# Reading a minibinder interface on an AIG2-like domain

The target was a gamma-glutamylcyclotransferase AIG2-like domain-containing protein from Demequina, and the sequence used may be just one domain of it.

Target sequence: MHNLLVTAPLTPPPLDGGLDLPYLVYGTLREGGSNAHLVTRHGGRWTGSLILDGFAMVDAPAGYPYVLPRDGAAVRAEVVMPPADARAQVSLRRDLDLLEGFTLGGAANNYERVPLTFVDPRDGADRWGWLYVAGAGALIDGLPAIESGDWFARP

The starting design was a 70-residue minibinder with two helices and a C-terminal tail.

Starting sequence: MSDDDDDERRRRRRRRILYQQFILLIVEFKWWLKKNGFSDDEIRRLVRAFKRILERIAKGFGYDFDLDDR

In silico complex, binder last:
Amino acid sequence: MHNLLVTAPLTPPPLDGGLDLPYLVYGTLREGGSNAHLVTRHGGRWTGSLILDGFAMVDAPAGYPYVLPRDGAAVRAEVVMPPADARAQVSLRRDLDLLEGFTLGGAANNYERVPLTFVDPRDGADRWGWLYVAGAGALIDGLPAIESGDWFARP
Amino acid sequence: MSDDDDDERRRRRRRRILYQQFILLIVEFKWWLKKNGFSDDEIRRLVRAFKRILERIAKGFGYDFDLDDR
Repeated sequence: MHNLLVTAPLTPPPLDGGLDLPYLVYGTLREGGSNAHLVTRHGGRWTGSLILDGFAMVDAPAGYPYVLPRDGAAVRAEVVMPPADARAQVSLRRDLDLLEGFTLGGAANNYERVPLTFVDPRDGADRWGWLYVAGAGALIDGLPAIESGDWFARP
Repeated sequence: MSDDDDDERRRRRRRRILYQQFILLIVEFKWWLKKNGFSDDEIRRLVRAFKRILERIAKGFGYDFDLDDR
């Protein structure tokens, strides 16, 4: 008997697609964060929080976090569901990519938007979503860790 | 019966883990190249070659990854 819970497709979404897929936000785009208006402007909604294992959080001088791969570490994130409207989905993607300094094919982006499967806190389903991780342009060497993994719980 | 569910779940987990590791390796390779003074054009070329290597590794495990746009 197969598990009937929703499972992610085997093929990851293309970087120029997956506009209906959620974003996993861990910093200024979280509910109540300084850039939360970019989510709500296009009808995006926060639908729950989760822990992303295998990532550490660091603090940038400009007042925003990066996450990067780190075995044994974890970060708190929230799920942003994009709007149902296709045009609004494009507008949300454009605004988030612009905020994060992500250009498709960029060699030294500030963040990279990567696809990641996660267990959705709404229903326990395994879904693809988007995560912005530190890009080559971030120059993260020597940045202080946020040990809690929670942007809103930093000292 | 739960054996079939467990096998499918394990296969999906292995694929997900491998894909996620490969994406993060690409990001880390870009960091290394930038830190070591490679130009943007050099980074694009080297990362393209690295993606082809990773795709061949994935095919060895039976997974058809598309990493071209990373």

The site on the target combined strand residues, including F55, L68, P69, E112 and V114 to T117, with a proline-rich loop from P9 to L15, another loop from G105 to A108, and the region around A136. Much of it was nonpolar, with acidic groups at E112, D126 and D141. The binder's first helix supplied most contacts, its second helix met the loop around A107, and its tail reached the proline-rich loop.

All structures and outcomes here were computed, and none was measured by experiment. Each variant was built from, and compared with, the best design so far, called the current lead.

## 1. L to S at position 24

When L was changed to S at position 24, binding was predicted to weaken. In the first helix, binder L24 had rested against the target's F55 and P69, whereas the serine variant could not be placed reliably on the target. Serine is small and polar, so it probably left this hydrophobic patch poorly covered. The starting design remained the current lead.

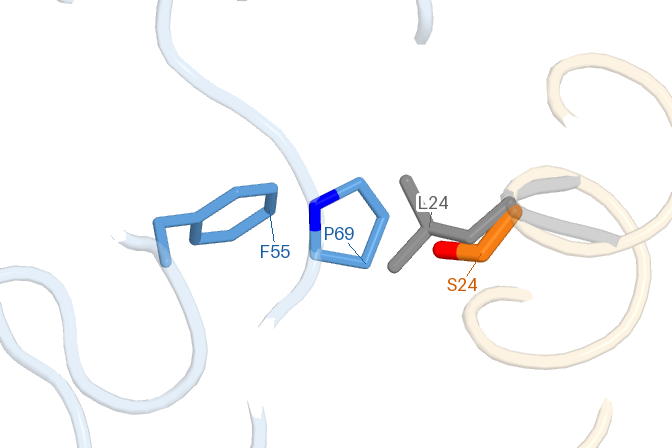
L to S at position 24 is shown near target F55 and P69, with the old side chain in gray, the new one in orange and the target's residues in blue. Throughout, dashed lines are the polar contacts of just the one model drawn; the description keeps to bonds found in a majority of the models.

## 2. E to N at position 8 and R to Y at position 44

This variant carried E to N at position 8 and R to Y at position 44, and it was the weaker predicted binder. Binder E8 had made no lasting contact. R44, in the second helix, had hydrogen-bonded to the backbone of target G105 and lain against A107. The variant's binding position was uncertain. Losing arginine's flexible reach to the backbone was a plausible cause, but neither mutation was tested alone, and neither was kept.

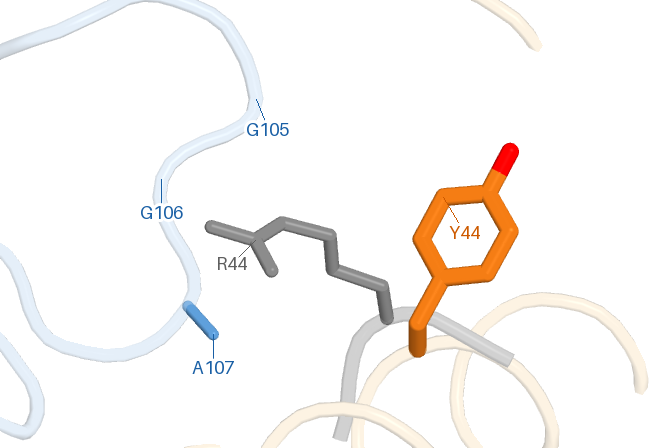
R to Y at position 44 is shown with target G105, G106 and A107.

## 3. Y to L at position 19 and E to R at position 28

With Y to L at position 19 and E to R at position 28, the design behaved as a poorer binder in the model. Binder Y19 had lain against target P12, while E28 had only grazed P69. No dependable complex emerged for the variant. Leucine lacks the flat face that an aromatic ring offers a proline, and arginine reversed a charge at the interface's edge. Either could have mattered, and both were discarded.

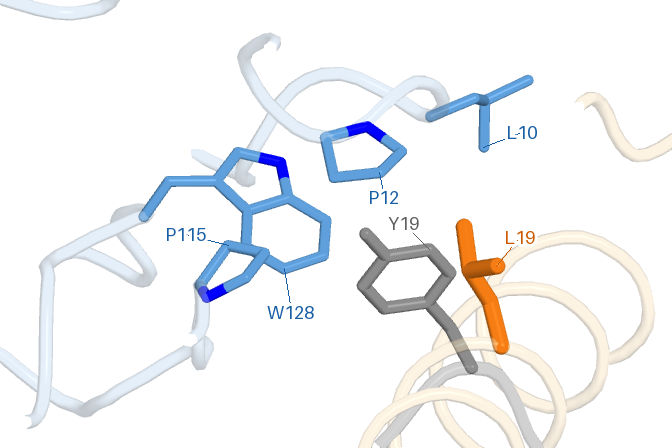
Y to L at position 19 is shown with target L10, P12, P115 and W128.

## 4. Q to F at position 20

Under Q to F at position 20, interaction with the target was predicted to be disfavored. Binder Q20 had touched target L116 and hydrogen-bonded to both the backbone and the side chain of T117. Phenylalanine can make neither bond and is bulkier, which may explain why the variant found no well-defined placement. Even amid nonpolar neighbors, a polar side chain can be valuable when it has partners. Q20 stayed.

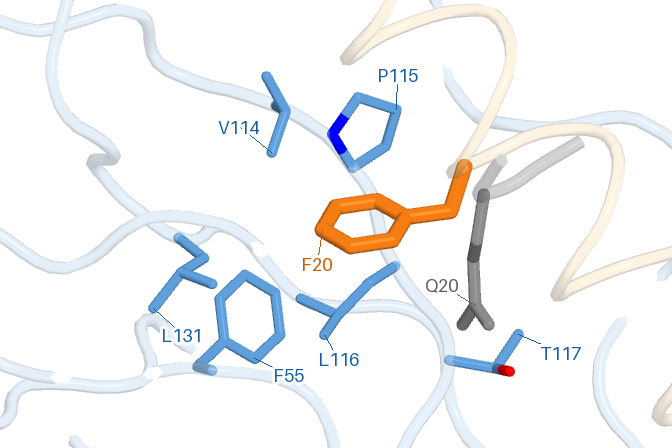
Q to F at position 20 is shown with target F55, V114, P115, L116, T117 and L131.

## 5. I to V at position 23 and R to Q at position 70

The combination of I to V at position 23 and R to Q at position 70 outperformed the current lead in predicted binding. Binder V23 kept isoleucine's contact with target V114 while being a methyl group smaller. In the tail, R70 had hydrogen-bonded to the backbone of target P13 and touched L15 and P115. Q70 retained only the P115 contact in this model, while the neighboring D69 gained one with target P14.

These shifts did not clearly explain the gain, and neither mutation could be credited alone. Both were carried forward in the new current lead.

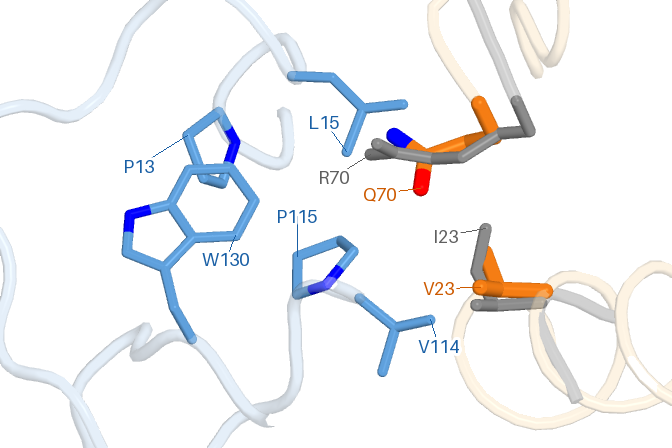
R to Q at position 70 and I to V at position 23 are shown with target P13, L15, V114, P115 and W130.

## 6. Y to H at position 19

Changing Y to H at position 19 left predicted binding about where it was. Histidine lay against target P12 as tyrosine had, although binder R15 no longer rested on target L10. A smaller aromatic ring apparently served about as well here. The current lead kept its tyrosine.

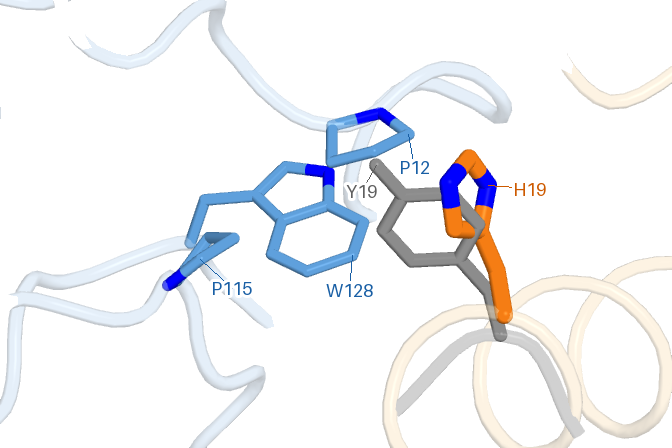
Y to H at position 19 is shown with target P12, P115 and W128.

## 7. E to D at position 28 and K to D at position 34

When E to D at position 28 and K to D at position 34 were applied, binding was expected to weaken greatly. Binder E28 had been marginal to the interface, but K34 had lain against target A108 and A136. The variant could not be positioned with confidence.

Aspartate lacks lysine's long hydrocarbon stem, adds negative charge toward an already acidic site, and is a poor helix former. Any of these could have contributed, though the two mutations were not separated. Both were dropped.

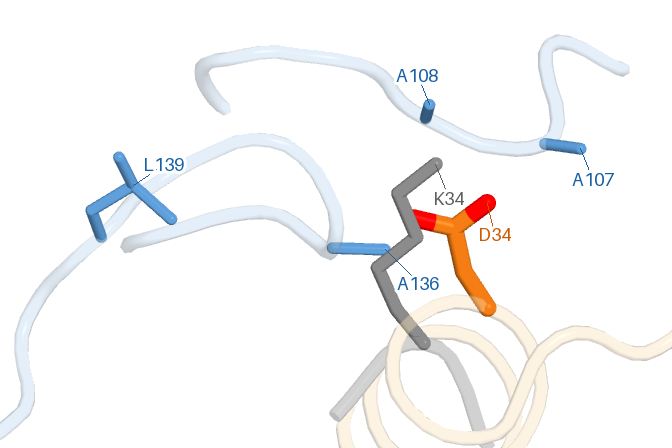
K to D at position 34 is shown with target A107, A108, A136 and L139.

## 8. L to I at position 24 and K to R at position 35

The variant with L to I at position 24 and K to R at position 35 was by far the weaker predicted binder. Binder I24 still met target F55 and P69. R35 preserved the salt bridge to target D141 but lost lysine's close packing against it, and binder W31 lost contact with target I140.

Isoleucine branches closer to the backbone than leucine, and arginine has a broader tip than lysine, so either might have disturbed the fit around W31. The modest contact changes did not fully account for so large a loss. Neither mutation was retained.

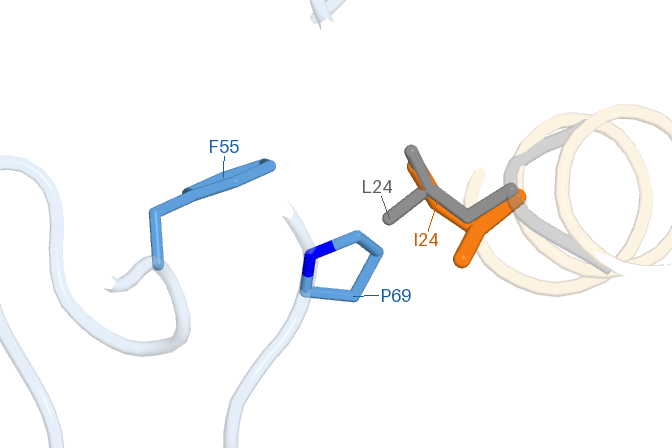
L to I at position 24 is shown with target F55 and P69.

## 9. D to S at position 69

With D to S at position 69, the design behaved much like the current lead in predicted binding. This tail residue still touched target P14 and now formed a backbone-to-backbone hydrogen bond with L15. Such a bond does not require a particular side chain, and it brought no evident advantage. D69 stayed.

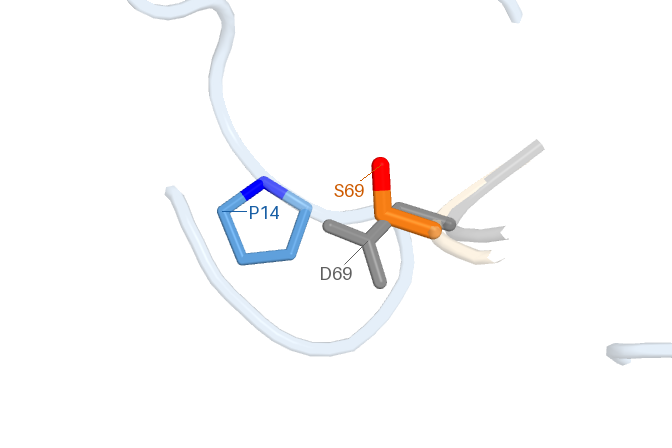
D to S at position 69 is shown with target P14.

## 10. K to M at position 30

Under K to M at position 30, interaction was predicted to be strongly disfavored. Binder K30, in the first helix, had formed a salt bridge with target E112, and the methionine variant had no reliable placement. Methionine is similarly long and unbranched but carries no charge, so this single mutation pointed to the charged tip as the important feature. Lysine was kept.

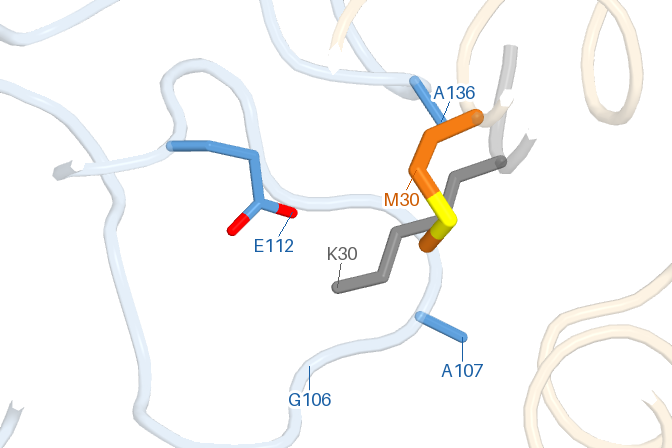
K to M at position 30 is shown with target G106, A107, E112 and A136, with the variant laid onto the earlier design's pose.

## 11. D to E at position 5

The mutation D to E at position 5 roughly matched the current lead in predicted binding. Neither side chain, near the start of the binder's first helix, made persistent contact with the target. Lengthening an acidic residue there probably gave it nothing new to engage, and the change was not adopted.

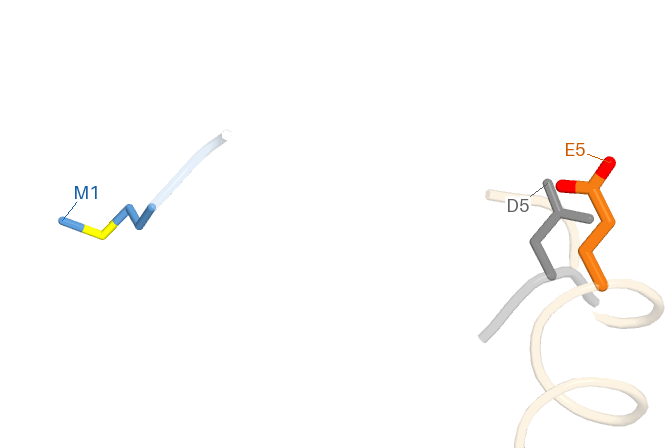
D to E at position 5 is shown with target M1.

## 12. Y to F at position 19

Changing Y to F at position 19 pushed predicted binding upward. Phenylalanine lay against target P12, just as tyrosine had, so the contacts alone did not explain the gain. Chemically, only the hydroxyl was removed. Since the polar histidine ring had merely equaled tyrosine, a reasonable inference was that this spot preferred a wholly nonpolar ring. The earlier leucine variant fitted that reading, although its second mutation clouded the comparison. F19 entered the current lead.

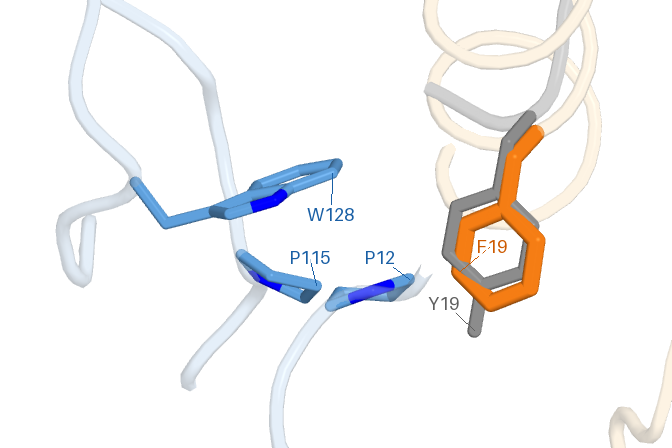
Y to F at position 19 is shown with target P12, P115 and W128.

## 13. R to A at position 16

When R was changed to A at position 16, binding was predicted to strengthen. In the current lead, binder R16 had formed a salt bridge with target D126 and touched W128. Alanine kept the W128 contact and added one with L10, while binder R13 took over the salt bridge. Binder R15 gained contact with target P12 but lost its hydrogen bond to the backbone of L10, and binder R12 also left L10.

A small, helix-favoring residue may have let the helix settle against this nonpolar patch while a neighbor supplied the charge. A16 was carried forward.

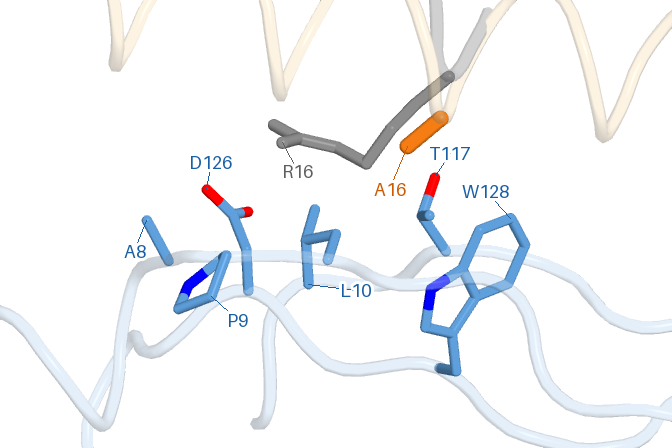
R to A at position 16 is shown with target A8, P9, L10, T117, D126 and W128.

## 14. I to V at position 26 and I to E at position 57

The variant with I to V at position 26 and I to E at position 57 was predicted to bind about as well as the current lead. Neither position, one in each binder helix, steadily touched the target before or after. Elsewhere, binder V27 lost target V133, and R44 lost its contacts with G105 and A107. That these losses cost so little suggested that R44's contacts were not indispensable. Neither mutation was kept.

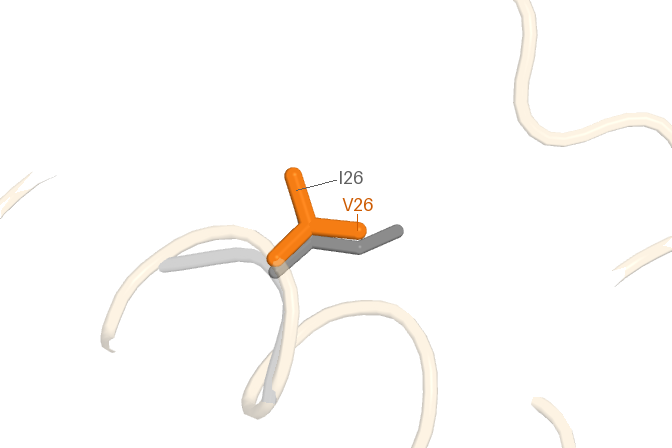
I to V at position 26 is shown, with no target residue close enough to be drawn.

## 15. D to S at position 68

With D to S at position 68, the design behaved as roughly the current lead's equal in the model. Neither residue at this tail position engaged the target consistently. Binder R12 regained contact with target L10, and D69 touched L15, but these additions did not translate into stronger predicted binding. D68 remained.

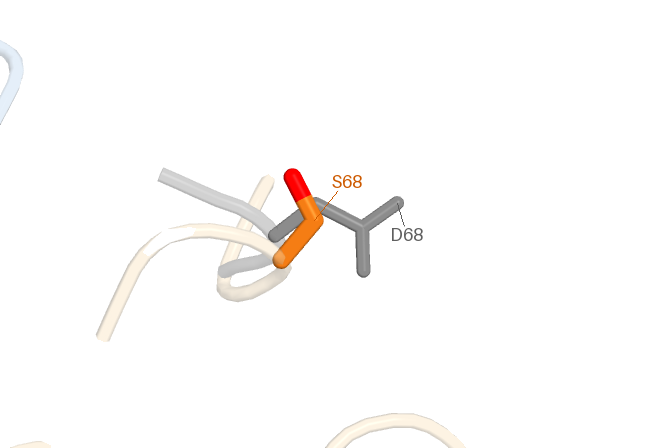
D to S at position 68 is shown, with no target residue close enough to be drawn.

## 16. K to F at position 30 and I to T at position 43

Under K to F at position 30 and I to T at position 43, interaction was predicted to be heavily disfavored. In the current lead, binder K30 had hydrogen-bonded to the backbone of target G106 as well as pairing with E112, and I43 had rested on A107. The variant's placement was unresolved. Phenylalanine could make neither of lysine's polar interactions, echoing the methionine result, but the smaller, more polar T43 might also have contributed. Both were set aside.

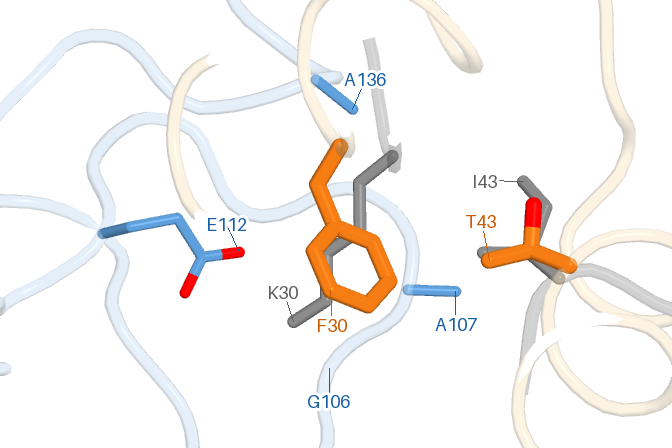
K to F at position 30 and I to T at position 43 are shown with target G106, A107, E112 and A136, with the variant laid onto the earlier design's pose.

## The final design

The best design overall was variant 13, which carried R to A at position 16, Y to F at position 19, I to V at position 23 and R to Q at position 70. Its predicted binding was far better than that of the starting design, and its interface was modelled with confidence.

Final sequence: MSDDDDDERRRRRRRAILFQQFVLLIVEFKWWLKKNGFSDDEIRRLVRAFKRILERIAKGFGYDFDLDDQ

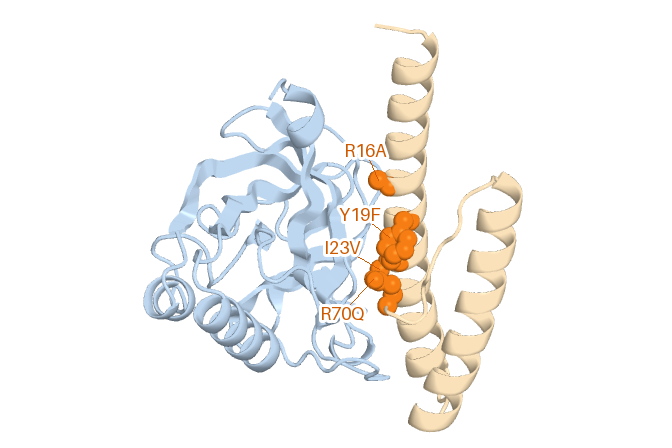
The whole final complex is shown with the target in pale blue, the binder in pale orange and the side chains that differ from the start as orange spheres.

## What this target wants from a binder

The predictions favored a first helix with closely fitting nonpolar side chains: a small A16 against target L10 and W128, an aromatic F19 against P12, V23 against V114 and P115, and L24 against F55 and P69. Binder V27 met target E112 and V133, and W31 spanned L68, P69, A134 to A136 and I140, although neither was mutated to test its importance.

They also favored polar groups with specific partners, most clearly binder Q20 with target T117 and binder K30 with target E112 and G106. Binder R13 and K35 paired with target D126 and D141, while K34 laid its long side chain against A108 and A136. The second helix added contacts around target A107, and the tail, which tolerated serine at position 68 or 69, met P13 to L15.

The predictions argued against removing the charge at binder position 30, replacing Q20 with a bulky hydrophobic ring, or putting a small polar residue at position 24. Aspartates at positions 28 and 34, and the seemingly conservative I24 with R35, were strongly disfavored as pairs, with individual blame unresolved.